# Designing a helical minibinder against ribosome-binding factor A

## Starting design and binding mode

The target was bacterial ribosome-binding factor A (RbfA), a small protein that assists in ribosome maturation.

Target sequence: MSKMRAERVGEQMKKELMDIINNKVKDPRIGFITITDVQVTNDLSLAKVYLTVLGNEKEVDDTFKALEKAKGFIKSELGSRMRLRIVPELQFEYDHSIEYGNKIEKMIQDLHKKD

The binder was a 76-residue helical minibinder.

Starting design: EEEEEEEEGETEEQIARRLRRRIRRLMRRYAGAFEELYEKNGGTYNPEEVELATRLFILELLMAIRDYRRARRRAQ

Here is the predicted structure of the unmutated complex.
Amino acid sequence: MSKMRAERVGEQMKKELMDIINNKVKDPRIGFITITDVQVTNDLSLAKVYLTVLGNEKEVDDTFKALEKAKGFIKSELGSRMRLRIVPELQFEYDHSIEYGNKIEKMIQDLHKKD
Amino acid sequence: EEEEEEEEGETEEQIARRLRRRIRRLMRRYAGAFEELYEKNGGTYNPEEVELATRLFILELLMAIRDYRRARRRAQ
Repeated sequence: MSKMRAERVGEQMKKELMDIINNKVKDPRIGFITITDVQVTNDLSLAKVYLTVLGNEKEVDDTFKALEKAKGFIKSELGSRMRLRIVPELQFEYDHSIEYGNKIEKMIQDLHKKD
Repeated sequence: EEEEEEEEGETEEQIARRLRRRIRRLMRRYAGAFEELYEKNGGTYNPEEVELATRLFILELLMAIRDYRRARRRAQ
């Protein structure tokens, strides 16, 4: 029960975070990001936000610095949109799994699952 | 409001239109990304950046397809 709720919260957070970061954070250091997954703990205290940045190492570093600087604003926007009393702590992490192809293969497998 | 009611009672036609809009937006976003990568590299491509952008585009398409299939199941 709480695991399914955390998964649904993570899916909604992914959508809201993409919009917030693309359209509300006005920091030119933020490059072309893609949020590939959001994993929320069962108690909803922590959200690991996995993302990639198209660019060189400096562009990646600058993007993460900008996201950390904007974290308070991002959390405030997220809380308002999702009507959360307590917003999970956000950990922004680079998603290295896309570089190895495993994530795409897993998504294809998930599409073939019977429900 | 009215969108909430339509989303709960979504028709197969509405679900297909939403998917087409999402795919069109993805195509524009990634076309822009490839143009930017070309310009940033002085009129050429870095193969590693192109591969990553392509993988990300494919991943987003797969997520869109997954969401479409979920919505169709709920409408049936």

Two binder helices made the contacts. Helix 1 laid Arg29, Tyr30 and Ala33 against the target's Phe32, in a loop that leads into the strand residues Ile33 and Thr34. Further along, binder Lys40 paired with target Glu59. Helix 2 carried the larger share. Its Leu52, Ala53 and Leu56 met target Leu54, Arg55 and Leu59 sat by the start of a target helix (Ile98 to Lys103), and Leu62, Ile65, Arg66 and Arg69 followed that helix to Leu111.

Every gain, loss or tie described below is a computational estimate, as are the structures; nothing was measured, and whether any of these designs really binds is unknown. Each variant was built on the parent, meaning the best design so far.

## Phe32 and the middle of helix 2

The first variant carried A33E and R73E. Binder Ala33 was a small contact on target Phe32, and Arg73, near the end of helix 2, came only loosely near target Asp115. Benchmarked against the parent, the variant was predicted to rank far lower for binding, so the parent stayed. The model gave no reliable placement for either new side chain. Both mutations added negative charge, one beside an aromatic ring and one near an acidic residue, which may have hurt, but the two were not separated.

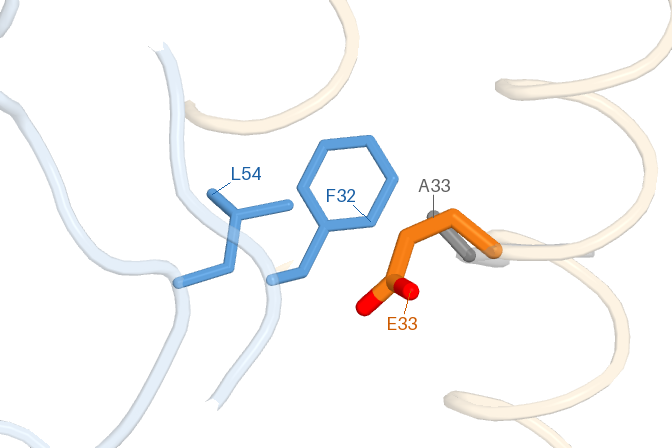
Close-up of A33E, with the old side chain in gray, the new one in orange, and target residues Phe32 and Leu54 in blue. Here and below, any dashes link polar atoms that lie close in one sampled model; a bond that most other predictions lack is treated as absent in the text.

The next variant combined R29K, A53Q and R55T. Binder Arg29 lay on target Phe32 and hydrogen-bonded to the backbone of Ile33. Ala53 touched target Leu54, while Arg55 hydrogen-bonded to the backbone of Ile98 and Glu99 and lay against Ile98 and Ile104. Together, the three mutations were predicted to make binding much weaker, and the parent was kept. The new contacts could not be read with confidence. Threonine is much shorter than arginine, so the contacts made by Arg55 were probably hard to replace, though any of the three could have been responsible.

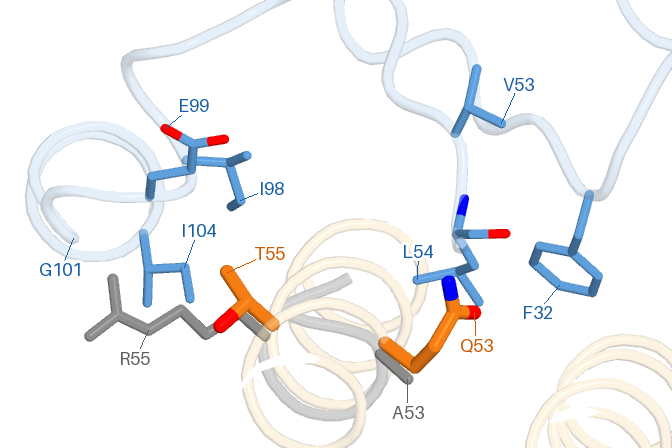
Close-up of R55T and A53Q laid onto the earlier design's pose, near target residues Phe32, Leu54, Ile98, Glu99 and Ile104.

R55Y then came with L59A. Arg55 had the contacts just described, and binder Leu59 sat against target Thr36 and Lys103. In simulations of the complex with the target, this variant was computed to bind far less favorably than the parent, which remained in place. Neither new residue had a dependable position. Alanine offers much less surface than leucine, a likely part of the loss, but R55Y may have contributed as well.

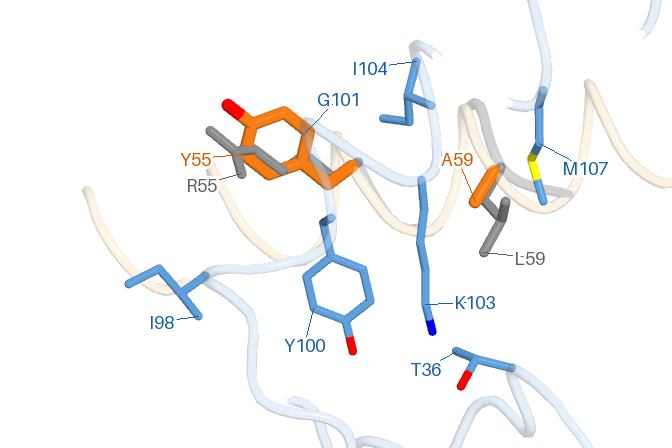
Close-up of R55Y and L59A, near target residues Thr36, Ile98, Lys103, Ile104 and Met107.

Another variant paired Y30E with L59F. Binder Tyr30 lay on target Phe32 and hydrogen-bonded to Thr34; Leu59 still touched target Thr36 and Lys103. The variant was predicted to lose a great deal of affinity, and the parent did not change. Its interface was too uncertain to interpret. Y30E swapped an aromatic ring for a negative charge beside Phe32, a plausible cause, but the effect of L59F was not isolated.

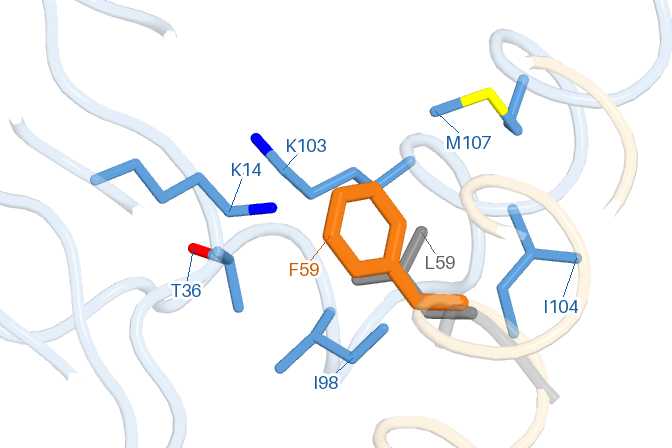
Close-up of L59F laid onto the earlier design's pose, near target residues Thr36, Ile98, Lys103, Ile104 and Met107.

L52F, R66M and R69F were tried together on helix 2. Binder Leu52 packed against target Leu54, Arg66 against Met107, and Arg69 against Leu111, with a hydrogen bond to that residue's backbone. Honestly, this mutant looks like a wash in the predictions, about level with the parent, which was retained. Phe52 still met Leu54 and Met66 reached both Met107 and Leu111, but Phe69 had no lasting contact. Elsewhere, binder Lys40 lost its contact with target Glu59, while Glu60 gained a hydrogen bond to Thr34. Gains and losses may simply have offset each other.

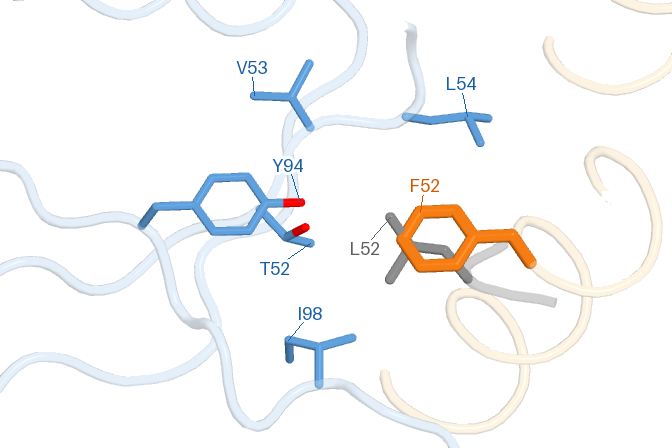
Close-up of L52F, near target residues Thr52, Leu54, Tyr94 and Ile98.

K40Y, L59K and E60Q followed. Binder Lys40 formed a salt bridge with target Glu59, Leu59 touched Thr36 and Lys103, and Glu60 lay against Thr34. Benchmarked against the parent, the variant was predicted to rank far lower for binding and was not carried forward. The model could not settle the altered residues. L59K would bring a positive charge toward target Lys103, a likely source of repulsion, although K40Y also removed a salt bridge.

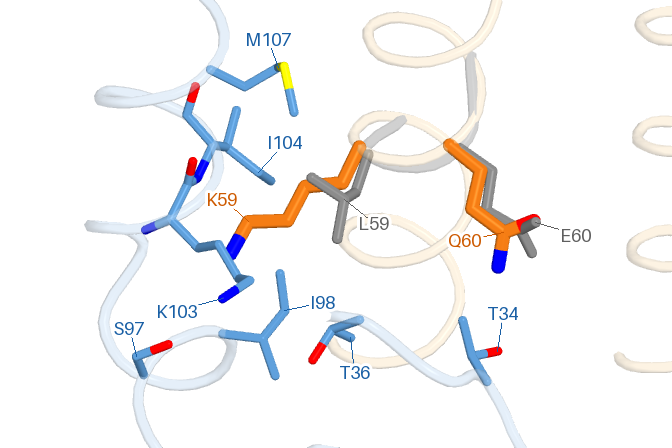
Close-up of L59K and E60Q laid onto the earlier design's pose, near target residues Thr34, Thr36, Ile98, Lys103 and Met107.

## Helix 1 beside Phe32, and helix 2 beside Ile98

Next came E6P and E36Y. Glu6 was in the binder's leading loop and Glu36 on helix 1; neither had a stable contact with the target. The pair was predicted to make binding much stronger, and this variant became the new parent. Tyr36 now packed against target Phe32, while Pro6 still touched nothing on the target. Binder Leu62 lost its contact with Ile108. The extra aromatic contact is the likelier reason for the gain, but E6P was never tested apart from it.

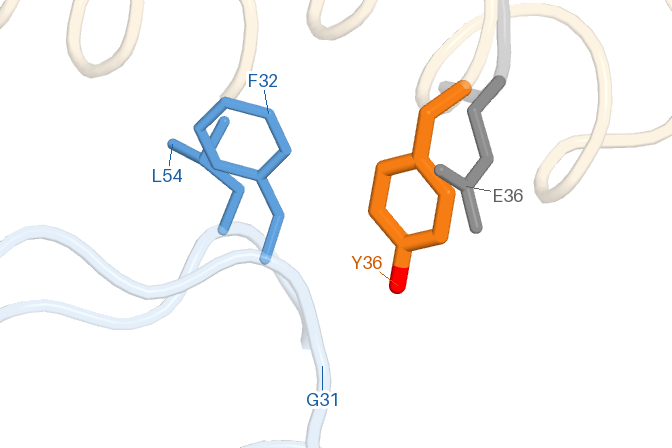
Close-up of E36Y, near target residues Gly31, Phe32 and Leu54.

On this parent, L52Q, R55I and R66E were combined. Binder Leu52 now met target Leu54 and Ile98, Arg55 lay against Ile98 and Ile104, and Arg66 touched Met107. In simulations of the complex with the target, the variant was computed to bind far less favorably than the parent, so it was dropped. No trustworthy new contacts emerged. Glutamine is more polar than leucine and probably suits the greasy Leu54 and Ile98 surface less well, but the three mutations cannot be told apart.

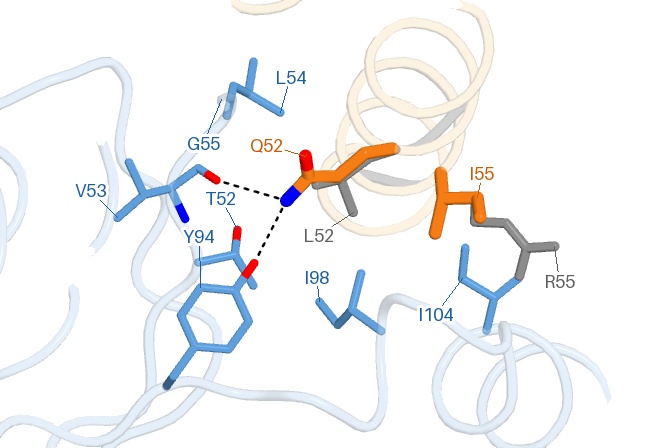
Close-up of L52Q and R55I, near target residues Thr52, Leu54, Gly55, Ile98 and Ile104.

The following variant had E3D, E7K and R29F. Glu3 and Glu7 lay in the binder's leading loop, clear of the target, while Arg29 packed on target Phe32 and hydrogen-bonded to the backbone of Ile33. The variant was predicted to lose affinity, and the parent stayed. Phe29 kept Phe32 and added target Met18, but the hydrogen bond to Ile33 was gone, as was the one between binder Tyr30 and target Thr34. Phenylalanine's side chain cannot hydrogen-bond as arginine's can, which may explain part of the loss.

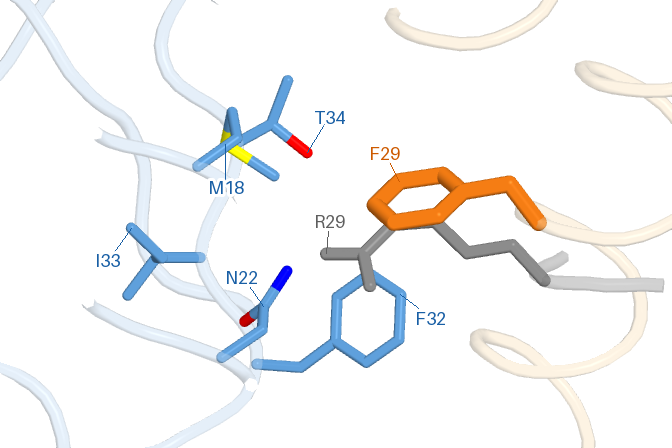
Close-up of R29F, near target residues Met18, Phe32, Ile33 and Thr34.

## The hydrophobic seam and the far end of helix 2

E49D was joined by L62M. Binder Glu49 touched target Gly55 but sat near the like-charged Glu59; Leu62 packed against Met107 and Leu111. Honestly, the mutant looks like a big step backward in the predictions, and the parent held. Asp49 made only a faint contact with Gly55, and Met62 kept Met107 but not Leu111. Binder Arg69 also lost Leu111, and Arg73 lost Asp115. Aspartate is shorter than glutamate yet keeps the negative charge near Glu59, so E49D may have contributed, as may L62M.

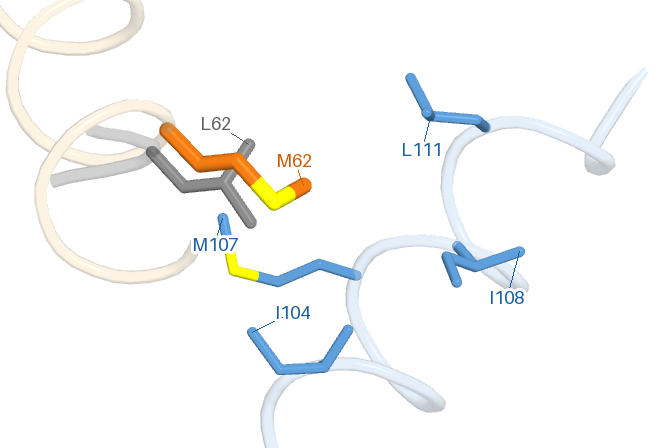
Close-up of L62M, near target residues Ile104, Met107, Ile108 and Leu111.

L56S and I65T were introduced together. Binder Leu56 was set among target Thr34, Thr52 and Ile98, while Ile65 made slight contact with Leu111. Benchmarked against the parent, this variant was predicted to rank far lower for binding, leaving the parent unchanged. The model was unsure where the new side chains went. Both mutations replaced a hydrophobic side chain with a smaller, polar one, which probably weakened the seam, though their shares are unknown.

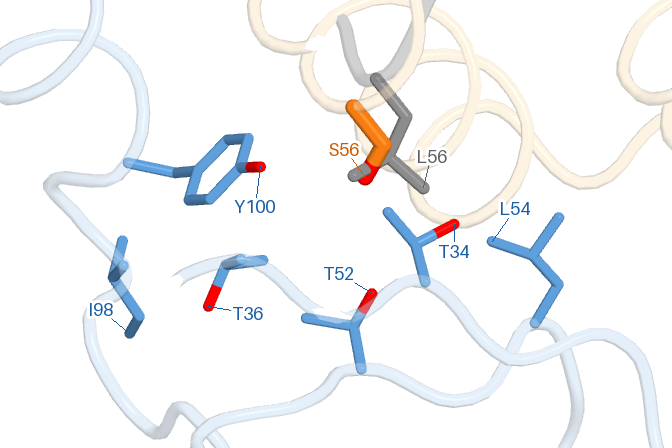
Close-up of L56S, near target residues Thr34, Thr52, Leu54 and Ile98.

Another helix 2 variant carried M63E, R69K and R73Q. Binder Met63 brushed target Lys14, Thr36 and Met107. Arg69 hydrogen-bonded to the backbone of Leu111 and packed against it, and Arg73 formed a salt bridge with Asp115. The set was predicted to make binding stronger, and it became the new parent. Glu63 formed a salt bridge with target Lys14 and packed against Met107. Lys69 hydrogen-bonded to the backbone of Leu111 and Lys113, while Gln73 nearly lost touch with Asp115. The opposite charges of Glu63 and Lys14 offer a likely reason, but the three mutations were not separated.

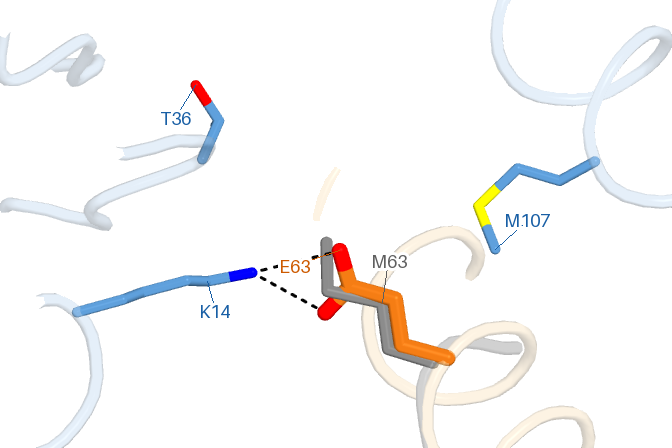
Close-up of M63E, near target residues Lys14, Thr36 and Met107.

## Arg29, Lys40 and Glu49

R29Y was then paired with E49Q. In this parent, binder Arg29 packed on target Phe32 and hydrogen-bonded to Thr34 and the backbone of Ile33; Glu49 touched Gly55 with its like charge near Glu59. In simulations of the complex with the target, the variant was computed to bind less favorably than the parent, which was kept. Tyr29 met Met18 and Phe32 and retained the Ile33 hydrogen bond, but not the one to Thr34. Gln49 still touched Gly55, and binder Leu52 lost Ile98. The lost contacts may account for some of the drop.

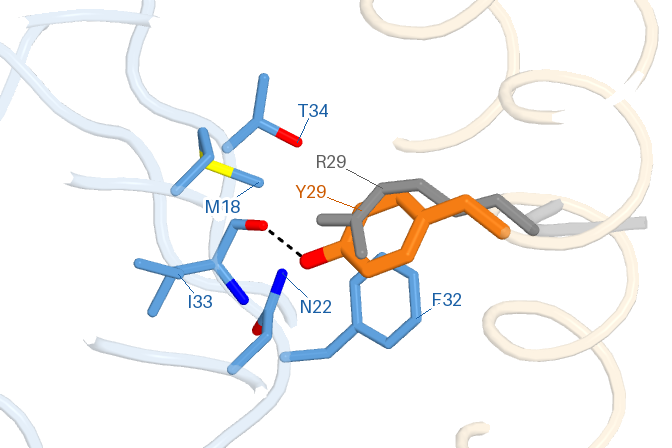
Close-up of R29Y, near target residues Met18, Phe32, Ile33 and Thr34.

A33G and K40V came next. Binder Ala33 packed against target Phe32, and Lys40 held its salt bridge with Glu59. The variant was predicted to lose a great deal of affinity, and the parent stayed. Gly33 made only passing contact with Phe32 and Leu54, Val40 scarcely met Glu59, and binder Glu63 no longer packed against Met107. Glycine has no side chain to offer Phe32, and valine cannot form a salt bridge; either could have mattered.

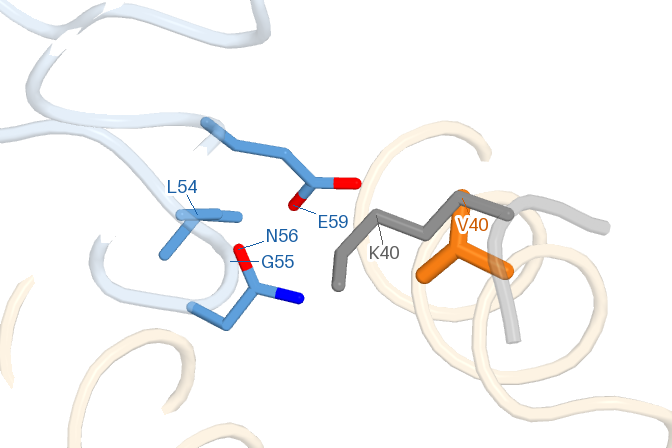
Close-up of K40V, near target residues Leu54, Gly55, Asn56 and Glu59.

K40V was also combined with E49Q. Binder Lys40 again paired with target Glu59, while Glu49 touched Gly55 and faced the like charge of Glu59. Honestly, the mutant looks like an improvement in the predictions, and it became the new parent. Val40 packed against Glu59, and Gln49 hydrogen-bonded to Asn56 and to the backbone of Gly55. Binder Asn41 gained a hydrogen bond to Asn56, though Arg29 lost its bond to Thr34. Neutral glutamine removed the like-charge clash with Glu59, which may have made up for the lost salt bridge.

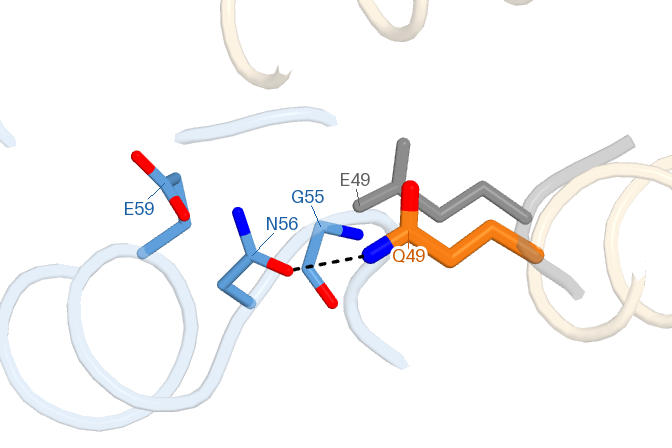
Close-up of E49Q, near target residues Gly55, Asn56 and Glu59.

## Arg29 and residues away from the target

On the new parent, E3D, R29Y and L61I were combined. Binder Arg29 packed on target Phe32 and hydrogen-bonded to the backbone of Ile33, while Glu3 and Leu61 had no steady target contact. Benchmarked against the parent, the variant was predicted to rank lower for binding, and the parent remained. Tyr29 kept both of Arg29's contacts, and binder Leu52 gained Thr52, but Tyr30 no longer packed against Phe32. That lost aromatic contact may be part of the reason.

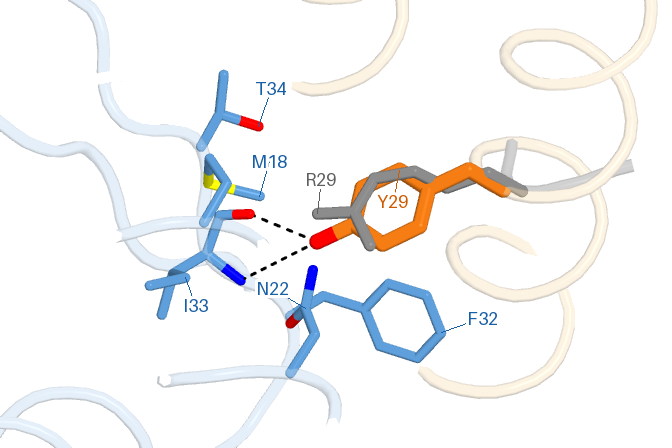
Close-up of R29Y in the variant with E3D and L61I, near target residues Met18, Phe32, Ile33 and Thr34.

R29Y and L61I were also tried without E3D. The starting contacts were the same: Arg29 on target Phe32 and the backbone of Ile33, and Leu61 facing away from any stable target contact. The two mutations were predicted to make binding weaker, so the parent was kept. Tyr29 again preserved Arg29's contacts and Leu52 again gained Thr52, while binder Tyr30 lost Phe32 and Leu59 lost Lys103. E3D was evidently not needed for a predicted loss.

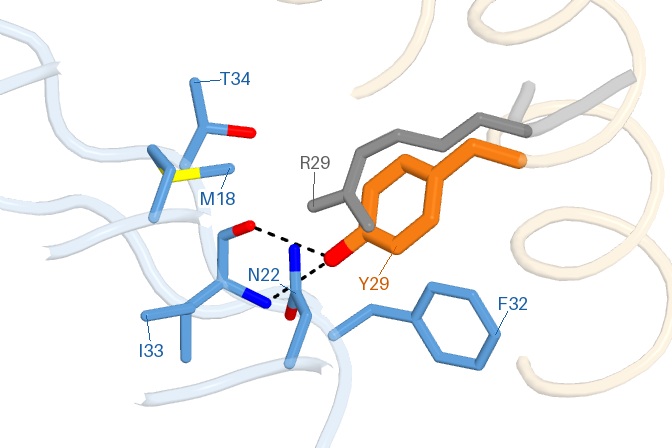
Close-up of R29Y in the variant with L61I, near target residues Met18, Phe32, Ile33 and Thr34.

Q14E was paired with R29Y. Binder Gln14, on helix 1, had no steady contact with the target, and Arg29 had its usual two. In simulations of the complex with the target, the variant was computed to bind less favorably than the parent, which did not change. Tyr29 held Phe32 and the Ile33 backbone. Binder Tyr36 gained Glu59 and Leu52 gained Thr52, but Tyr30 lost Phe32 and Leu52 lost Glu99. These mixed changes do not fully explain the result.

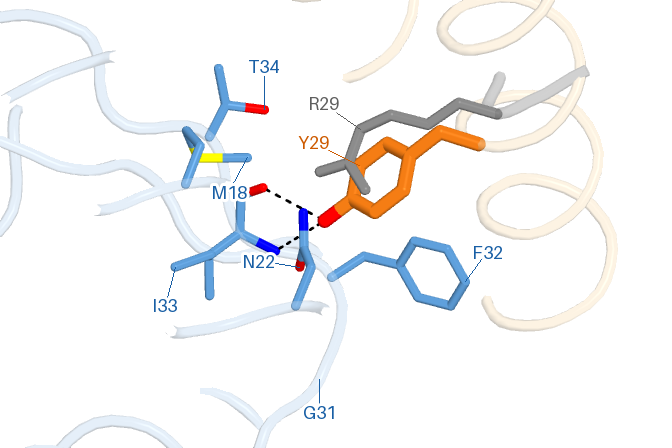
Close-up of R29Y in the variant with Q14E, near target residues Met18, Gly31, Phe32, Ile33 and Thr34.

E4D joined R29Y in another variant. Glu4, in the binder's leading loop, did not touch the target, whereas Arg29 made the same contacts with Phe32 and Ile33. The variant was predicted to lose affinity, and the parent stood. Tyr29 once more kept those contacts, while binder Tyr30 lost Phe32 and Leu52 lost Ile98. Weaker packing by these neighbors may have contributed.

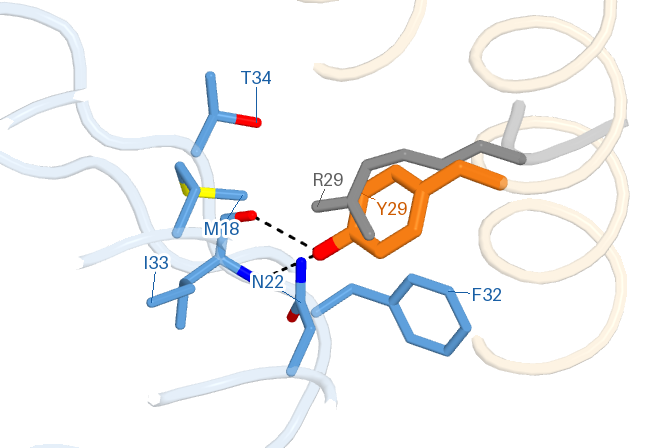
Close-up of R29Y in the variant with E4D, near target residues Met18, Phe32, Ile33 and Thr34.

## The finished design

The best design overall was the K40V and E49Q variant, which also carried E6P, E36Y, M63E, R69K and R73Q from earlier parents. It was predicted to bind far better than the starting design.

Final design: EEEEEPEEGETEEQIARRLRRRIRRLMRRYAGAFEYLYEVNGGTYNPEQVELATRLFILELLEAIRDYKRARQRAQ

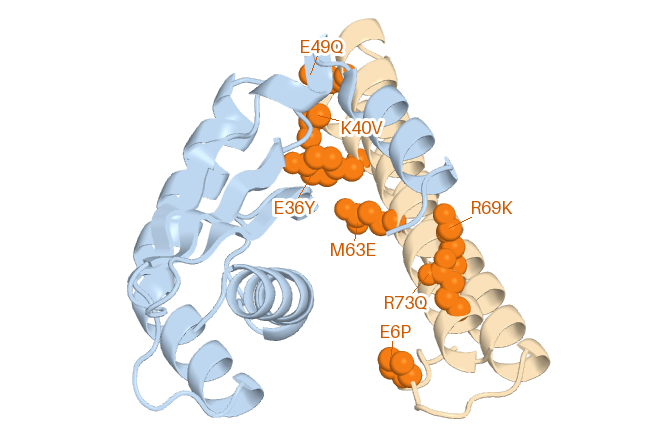
The whole final complex, with the target in pale blue, the binder in pale orange, and side chains that differ from the starting design as orange spheres.

## What this target favors in a binder

The predictions favor an aromatic and compact cluster around target Phe32: tyrosine at binder positions 30 and 36, and alanine at 33. Glutamate at 30 or 33, and glycine at 33, appeared only in variants with large predicted losses, always with other mutations. Arginine is favored at 29. Tyrosine there was predicted to be worse with several different partners, even though it kept most of the direct contacts, so contacts alone do not settle why. Phenylalanine and lysine also fared worse, but in mixed variants.

Along helix 2, the predictions favor hydrophobic side chains at 56, 59 and 62, facing Leu54, Ile98, Ile104, Met107 and Leu111 of the target. Position 59 looks demanding: alanine, phenylalanine and lysine all came with large predicted losses. At 52, leucine or phenylalanine seems acceptable, and glutamine doubtful. Arginine is the safer choice at 55, since threonine, tyrosine and isoleucine all appeared in much weaker predicted variants, though never alone.

Charge should answer the target locally. Glutamate at 63 suits target Lys14, and lysine at 69 can reach the backbone near the end of the target's last helix. Near target Glu59, neutral glutamine at 49 with valine at 40 was favored as a pair; extra negative charge there is best avoided. Because nearly every lesson comes from combined mutations, single changes at 33, 55 and 59 would be the most informative next variants.